# Design review: a nanobody against Regulator of ribonuclease activity B

The target is Regulator of ribonuclease activity B, and the sequence shown may be only one domain of it. The site poses a mixed chemical problem. Acidic side chains crowd it, which invites positive charge, but they surround a greasy strand patch that wants nonpolar contact. A binder has to satisfy both.

Nothing here has been tested at the bench: the structures, and every effect on binding, are model predictions.

Target sequence: MAYEALLEEQREETRLIIEELLEDGSDPDALYTIEHHLSCNNFDSLEKAAVDAFKLGYEVTEPEELELEDGSTVMCVDILSESALKPELIDAQVEQLVNLVGKYNVDYDGWGTYFEDPDAEDEDDGEEIDDEDDDGVRH

Starting nanobody: EVQLVESGGGLVQAGGSLRLSCAASGSIHSFRFMGWYRQAPGKQRVVVASIFGNGRAVYSNSVKGRFTISRDNAKNTVYLQMNSLKPEDTAVYYCWLRLGGSNQYWGQGTQVTVSS

Computed backbone of the complex, before any changes:
């Protein structure tokens, strides 16, 4: 696929992602962690791309491995930044990273942001410690 | 919370085809992976095919050329077109979704049975 066609497809995807996030109530001016997903069958190539991203100021996650039924693997890493949900800001990051991965034959798999509802974990935060049976029957 | 609903499983003769679908309920705007595991009787659940957020797909060699994973333009539905089915493809097929961080979701599974 030609470079410009790939970037145009990613720009379209970026706008769809942002539109859906805003429709679901995200604040366009808040800062979100943007996770750019990279992958490659060759770990050395992925590592070189990750090092270059780190030098550009991105945070880089520990690599992880997607292992398939036949034992083959895809190595994966996320490249992190913070950004408002503005298409032009995210387009700039995508263009930079797509250019970067092209030097190493690494795949750019898209981006996302994970924004957990703060309420989703309330009941797991409690250390329910005191089931004192002393008063348990009267509670 | 995301729920995944599979459909399309069933009984088919060897050489036949099935199309599995997985619809995600809830707000999914992007994802790291979406795909299909399968679990044959007495075996571990294993990854058969996965698709990335931008549409790129990876396949186990055991299904490459026979199975095609694809995604609807709506982004919330993933399909597995299964052609040239063999008895060894018999398994429960699970839809699987990986969001950012370590969040993962699984469907309840759909049975595929391939008779000889």

Residues are numbered sequentially along each chain, not by an antibody scheme.

In the starting model, binder Arg32, Arg56 and Arg98 form salt bridges with target acids, as does framework Arg38 with Glu69. Binder Phe33, Val47 and Trp96 pack on target Leu66. His29 and Asn54 reach the target's helix and its Tyr108–Asp109 stretch, respectively.

## Round 1: R32Q + R56I

Round 1 applies R32Q + R56I to the starting design. The pair is predicted to impair binding severely, so the start remains the running best. Binder Arg32, in CDR1, packs on target His37 and forms salt bridges with Glu64 and Asp78. Arg56, in CDR2, hydrogen-bonds to Ser39 and pairs with Asp107 and Asp109. The model finds no reliable placement for either replacement. Loss of positive charge facing acids is a likely reason, though the round cannot divide the blame.

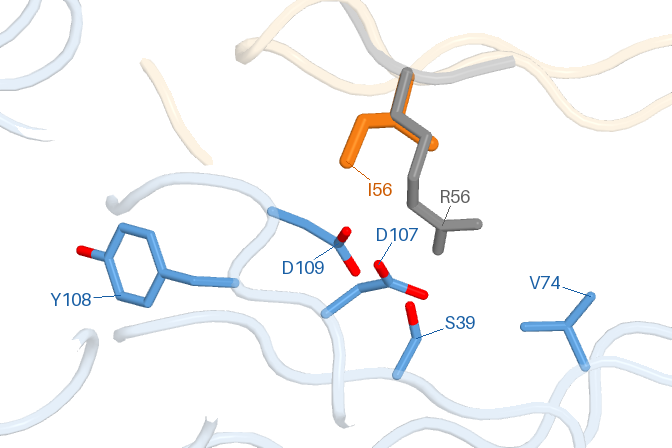
R56I, with the old side chain gray, the new one orange and target residues including Ser39, Asp107 and Asp109 blue, the variant laid onto the earlier pose. Only one of the repeated predictions is pictured each time, with dashes for its possible hydrogen bonds; the description keeps to bonds found in a majority of the models.

## Round 2: F52N

The single edit here is F52N, in CDR2. It is strongly disfavored by the calculation, and the running best is still the start. Phe52 packs on target Asp109 in the starting model, while Asn52 has no placement the model trusts. Asparagine is smaller and has no aromatic ring, so lost packing surface probably contributes.

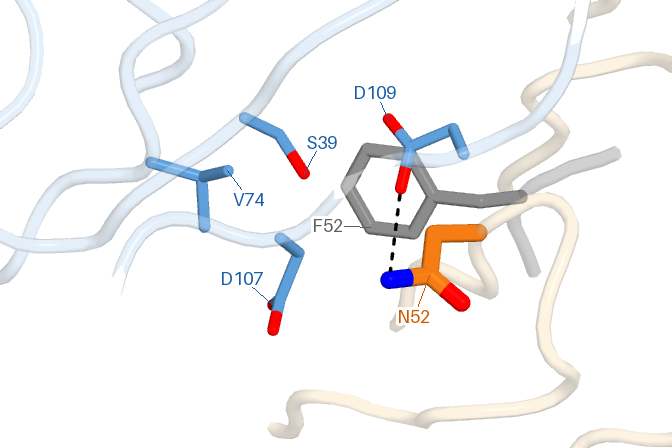
F52N beside target Ser39, Val74, Asp107 and Asp109.

## Round 3: H29D

H29D changes a CDR1 residue that faces the target's helix. By the model, the variant is much less likely to bind, and the start stays in place. His29 hydrogen-bonds to target Glu20 and Asp24 and packs on both, as well as on Leu21. With aspartate, the predicted position becomes unreliable. The probable cause is repulsion: the edit puts a negative charge where the target already has two.

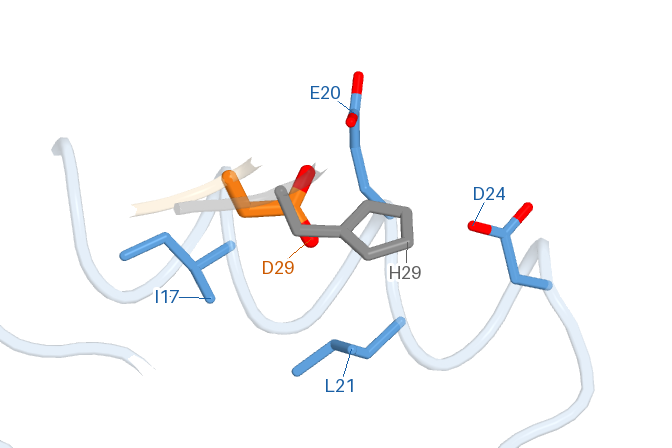
H29D near target Ile17, Glu20, Leu21 and Asp24.

## Round 4: G101M

Round 4 makes one edit in CDR3, G101M. It is predicted to improve binding and is carried forward into the running best. Gly101 only grazes target Glu35, whereas Met101 packs on Glu35, Thr61 and Leu80. Nearby, the backbone of Leu99 gains a hydrogen bond to Tyr114, while Asn103 loses its packing on that residue. The larger nonpolar side chain plausibly helps by covering more surface.

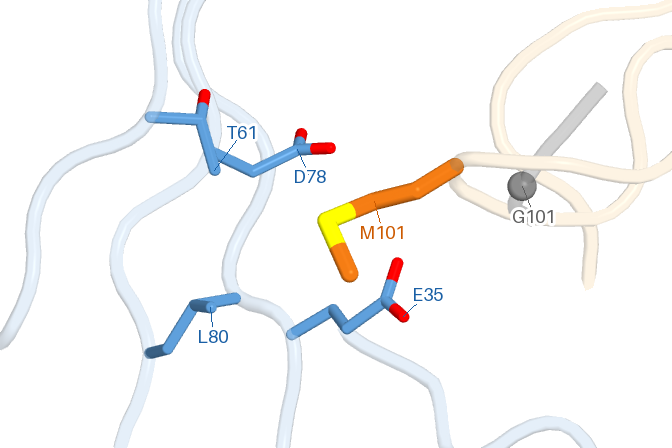
G101M with target Glu35, Thr61, Asp78 and Leu80.

## Round 5: H29Y + F33P

Two CDR1 edits, H29Y + F33P, are added to the design carrying Met101. Together they are predicted to weaken binding greatly, and the running best is unchanged. His29 packs on target Glu20, Leu21 and Asp24 and hydrogen-bonds to Asp24; Phe33 packs on Leu66. Neither new residue is placed with confidence. Proline lacks the aromatic ring that Phe33 offers Leu66, which may matter, but the effect of tyrosine cannot be separated out.

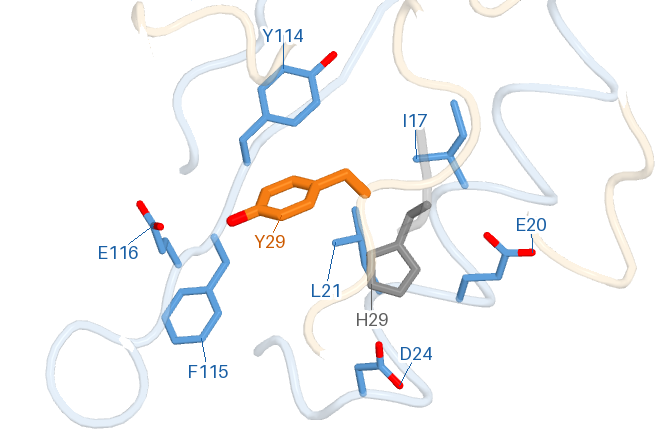
H29Y near target Glu20, Leu21, Asp24 and Phe115, the variant laid onto the earlier pose.

## Round 6: H29Y + S30G

This round pairs H29Y with S30G, its CDR1 neighbor. The modelled interface deteriorates, plainly though not drastically, and the edits are dropped. Tyr29 keeps the packing on target Glu20, Leu21 and Asp24 and the hydrogen bond to Asp24, and adds packing on Phe115. Gly30 merely brushes Ile17, Trp111 and Gly112, where Ser30 had packed on Ile17. The whole pose also shifts, and binder Arg32 loses its salt bridges with Glu64 and Asp78. That lost charge pairing may outweigh the gains, whichever edit causes the shift.

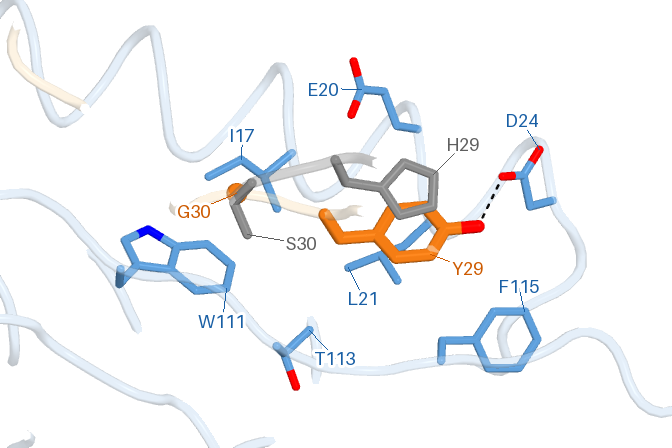
H29Y + S30G around target Ile17, Leu21, Asp24, Trp111 and Phe115.

## Round 7: F31Q

F31Q is tried alone in CDR1. The calculation disfavors it heavily, and the running best stands. Phe31 makes only slight contact with target His37 and Tyr114, and the model cannot place Gln31 dependably. So small a set of contacts does not explain so large a predicted loss.

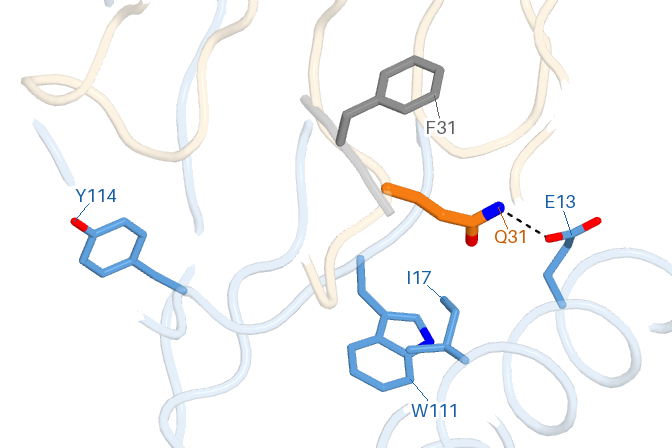
F31Q with target Glu13, Ile17, Trp111 and Tyr114.

## Round 8: R32H + G100S

Here R32H in CDR1 is combined with G100S in CDR3. Binding is predicted to suffer badly, so neither edit is kept. His32 still packs on target His37 and hydrogen-bonds to His37 and Asp78, but the salt bridges that Arg32 made with Glu64 and Asp78 are gone. Ser100, like Gly100, touches the target only lightly. Histidine's weaker positive charge is a reasonable suspect, although serine's share is unknown.

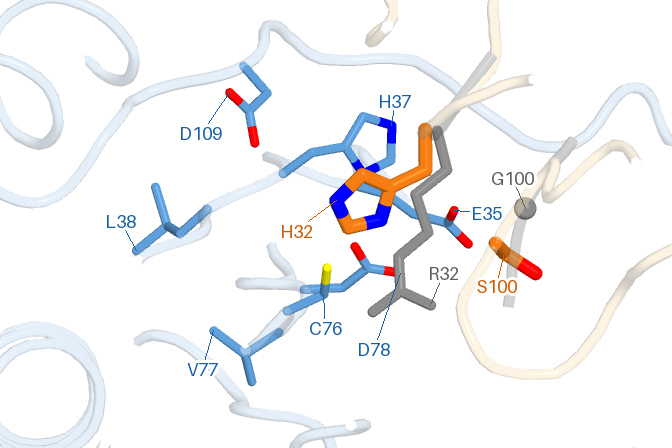
R32H + G100S near target Glu35, His37, Cys76 and Asp78.

## Round 9: R98F

R98F replaces a charged CDR3 residue with an aromatic one. The variant is far less likely to bind, by the model, and Arg98 remains. In the running best, Arg98 forms a salt bridge with target Glu64; Phe98 has no dependable modelled position. Phenylalanine cannot supply the positive charge, which probably accounts for at least part of the loss.

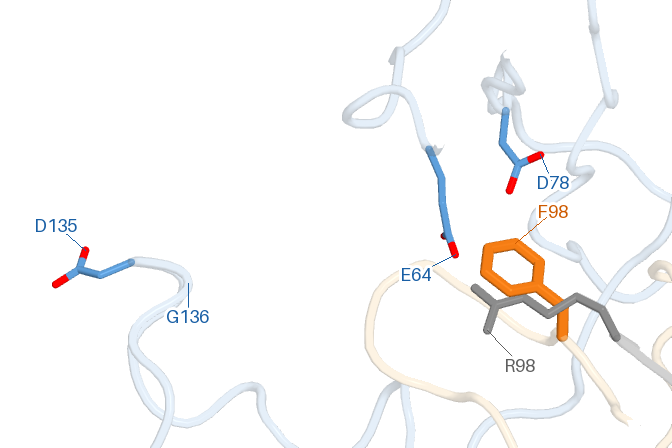
R98F beside target Glu64, Asp78, Asp135 and Gly136.

## Round 10: V58N

The edit is V58N, at the end of CDR2. It is predicted to weaken binding by a wide margin, leaving the running best as it was. Val58 lies lightly against target Leu66, Leu68 and Val74. Asn58 actually packs on Leu68, and elsewhere Ser60 gains packing on Glu69 and Met101 on Asp78, while Ser30 loses Ile17. More contacts therefore do not mean a better prediction here; a polar side chain against a nonpolar patch is the likelier problem.

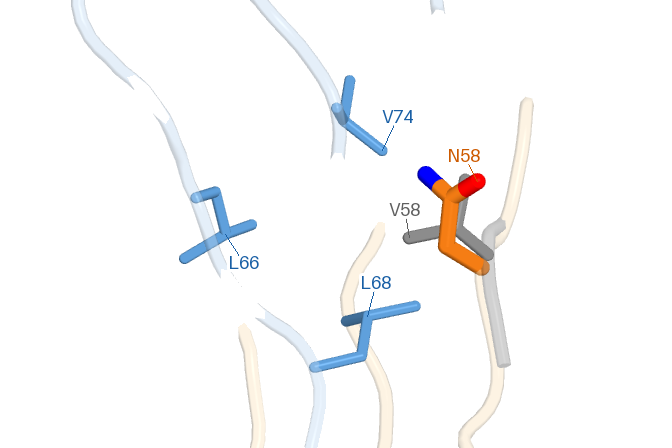
V58N against target Leu66, Leu68 and Val74.

## Round 11: R32N + Q104S

Round 11 joins R32N with Q104S, in CDR3. The modelled interface deteriorates sharply, and both edits are set aside. Arg32 again starts with its packing on target His37 and its salt bridges to Glu64 and Asp78. Gln104 has no steady contact to lose. Neither replacement is confidently positioned. Asparagine's lack of charge offers a plausible reason, but the pairing leaves it unproven.

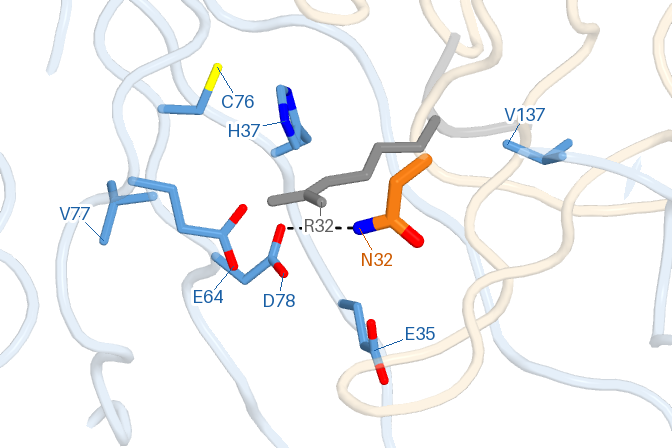
R32N near target His37, Glu64, Cys76 and Asp78.

## Round 12: R32Q + Y105R

R32Q returns, this time with Y105R in CDR3. Again the calculation comes out strongly against the pair, and the running best holds. Tyr105 has no steady target contact, while Arg32 has the same acidic partners as before, Glu64 and Asp78. The model gives no trusted position for Gln32 or Arg105. Glutamine is neutral, so lost charge pairing is once more a fair inference, with any effect of Arg105 unresolved.

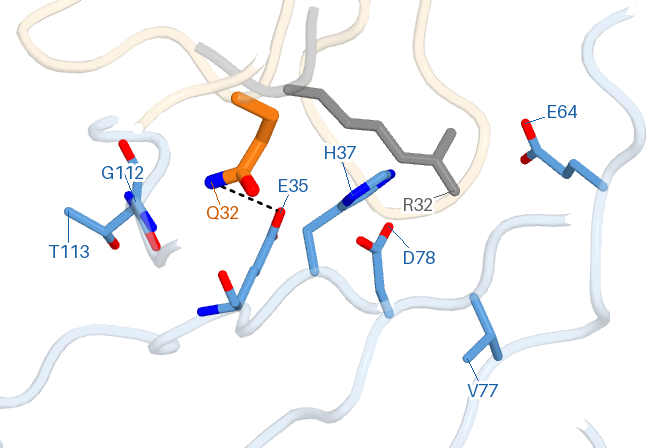
R32Q with target Glu35, His37, Glu64 and Asp78.

## Round 13: N54K + G100D

This round combines N54K in CDR2 with G100D in CDR3. The pair is predicted to strengthen binding, and both edits join Met101 in the running best. Asn54 hydrogen-bonds to the backbone of target Tyr108, shares a backbone-to-backbone hydrogen bond with Asp109 and packs on Asp109. Lys54 instead hydrogen-bonds to Gln10, forms a salt bridge with Glu13 and packs on Tyr108 and Asp109. Asp100 sits near Glu35, a like charge that looks unhelpful on its own. Lysine's new charge pairing plausibly helps, but this round does not isolate it.

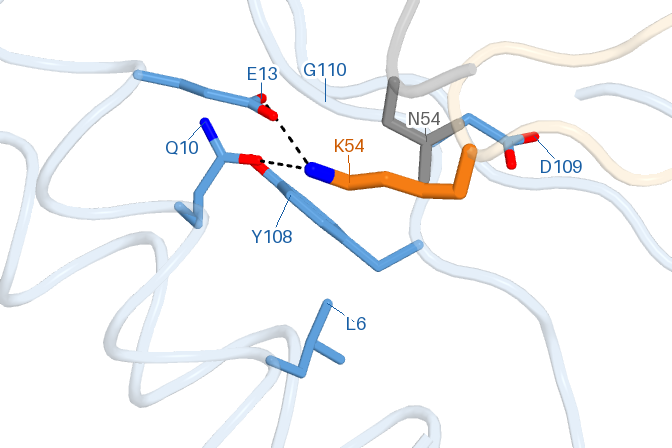
N54K reaching target Gln10, Glu13, Tyr108 and Asp109.

## Round 14: M101T

M101T revisits the CDR3 position edited in round 4. The model favors the change, and Thr101 replaces Met101 in the running best, alongside Lys54 and Asp100. Met101 now packs only on target Thr61, and Thr101 makes no more than glancing contact with Thr61 and Asp78. Binder Arg32 gains packing on Cys76. These contacts do not clearly explain the improvement.

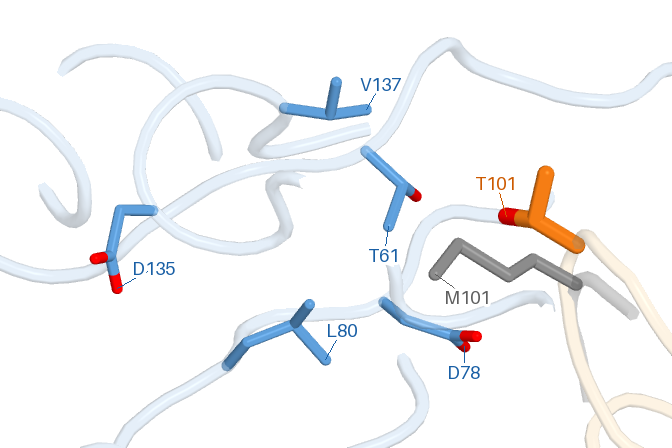
M101T near target Thr61, Asp78 and Leu80.

## Round 15: D100G

D100G puts the original glycine back while keeping Lys54 and Thr101. Binding is predicted to be much poorer, so Asp100 stays. Gly100 removes the like charge near target Glu35, and Thr101 gains hydrogen bonds to Glu35 through both its backbone and its side chain. Against that, Ser30 loses hydrogen bonds to His37 and the backbone of Gly112, and Phe52 loses packing on Leu66. The round isolates a preference for Asp100 in this context, but Asp100's own contacts do not explain it.

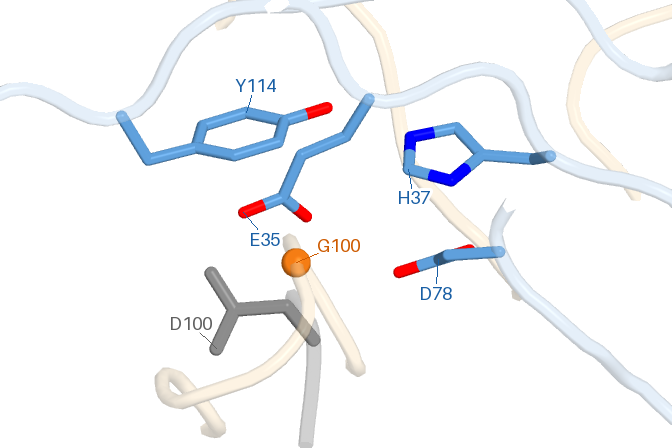
D100G around target Glu35, His37, Asp78 and Tyr114.

## Round 16: F31R

F31R tests a charged side chain at a CDR1 position seen in round 7. The variant is strongly disfavored by the calculation, and Phe31 is retained. Phe31 only skims target His37, and Arg31 cannot be placed with confidence. Arginine, like glutamine, lacks an aromatic ring, which may matter, but the sparse contacts do not show how.

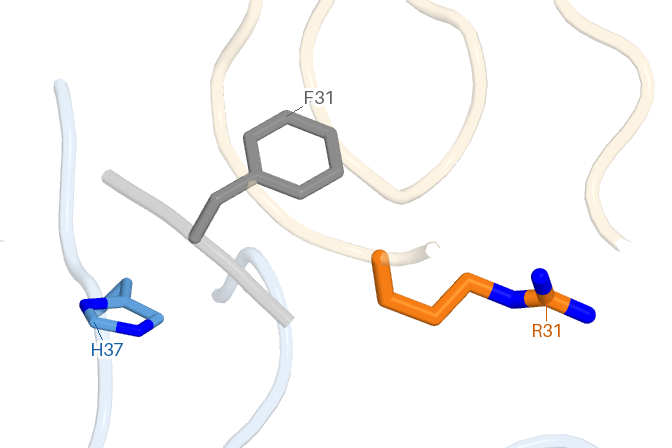
F31R beside target His37, the variant laid onto the earlier pose.

## Round 17: H29Y + K54N

The last round joins H29Y with K54N, which restores the original Asn54. The two are predicted to impair binding greatly, and neither is adopted. Tyr29 packs on target Glu20, Leu21 and Phe115 and hydrogen-bonds to Asp24, more than His29 manages with Leu21 alone. Asn54 recovers its contacts with Tyr108 and Asp109 but gives up Gln10 and the salt bridge with Glu13. Losing lysine's charge is a sensible explanation, though tyrosine may contribute.

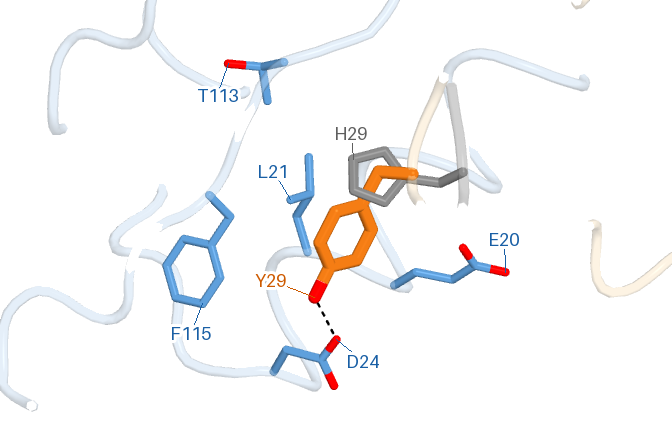
H29Y near target Glu20, Leu21, Asp24 and Phe115, the old binder laid onto the new pose.

## The overall best: N54K + G100D + G101T

The overall best is the running best from round 14, which differs from the start by N54K + G100D + G101T. It is strongly favored over the start by the calculation, with a confidently modelled interface.

Final design: EVQLVESGGGLVQAGGSLRLSCAASGSIHSFRFMGWYRQAPGKQRVVVASIFGKGRAVYSNSVKGRFTISRDNAKNTVYLQMNSLKPEDTAVYYCWLRLDTSNQYWGQGTQVTVSS

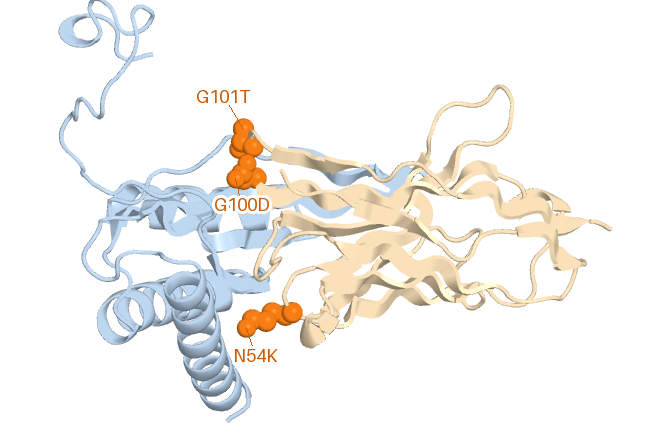
The whole final complex, target pale blue and binder pale orange, with the side chains that differ from the start as orange spheres.

## What this target wants from a binder

The predictions favor positive charge at several separate points. Arg98 is the clearest case, since its replacement was tried alone. Arg32 faces Glu64 and Asp78, and all four pairs that replace it fare far worse, though each includes a second edit. Arg56 deserves the same caution. Lys54 suits Glu13, but it was never tested by itself either.

Between those charges, keep nonpolar side chains. Phe52 and Val58 each lose heavily when changed to asparagine. Phe33 and Trp96 pack on Leu66 and look worth keeping, although Phe33 was changed only alongside His29 and Trp96 not at all. Phe31 is also best kept aromatic on present evidence, despite its slight contacts.

At position 29, avoid aspartate beside Glu20 and Asp24. Tyrosine never appears in a favored combination, but it was never tried alone. At position 100, aspartate is preferred over glycine in the final context, for reasons the contacts leave open. At 101, methionine improves on glycine and threonine on methionine, so size alone is not the rule. Above all, do not judge an edit by its contact tally: V58N gains packing and is still predicted to bind far less well.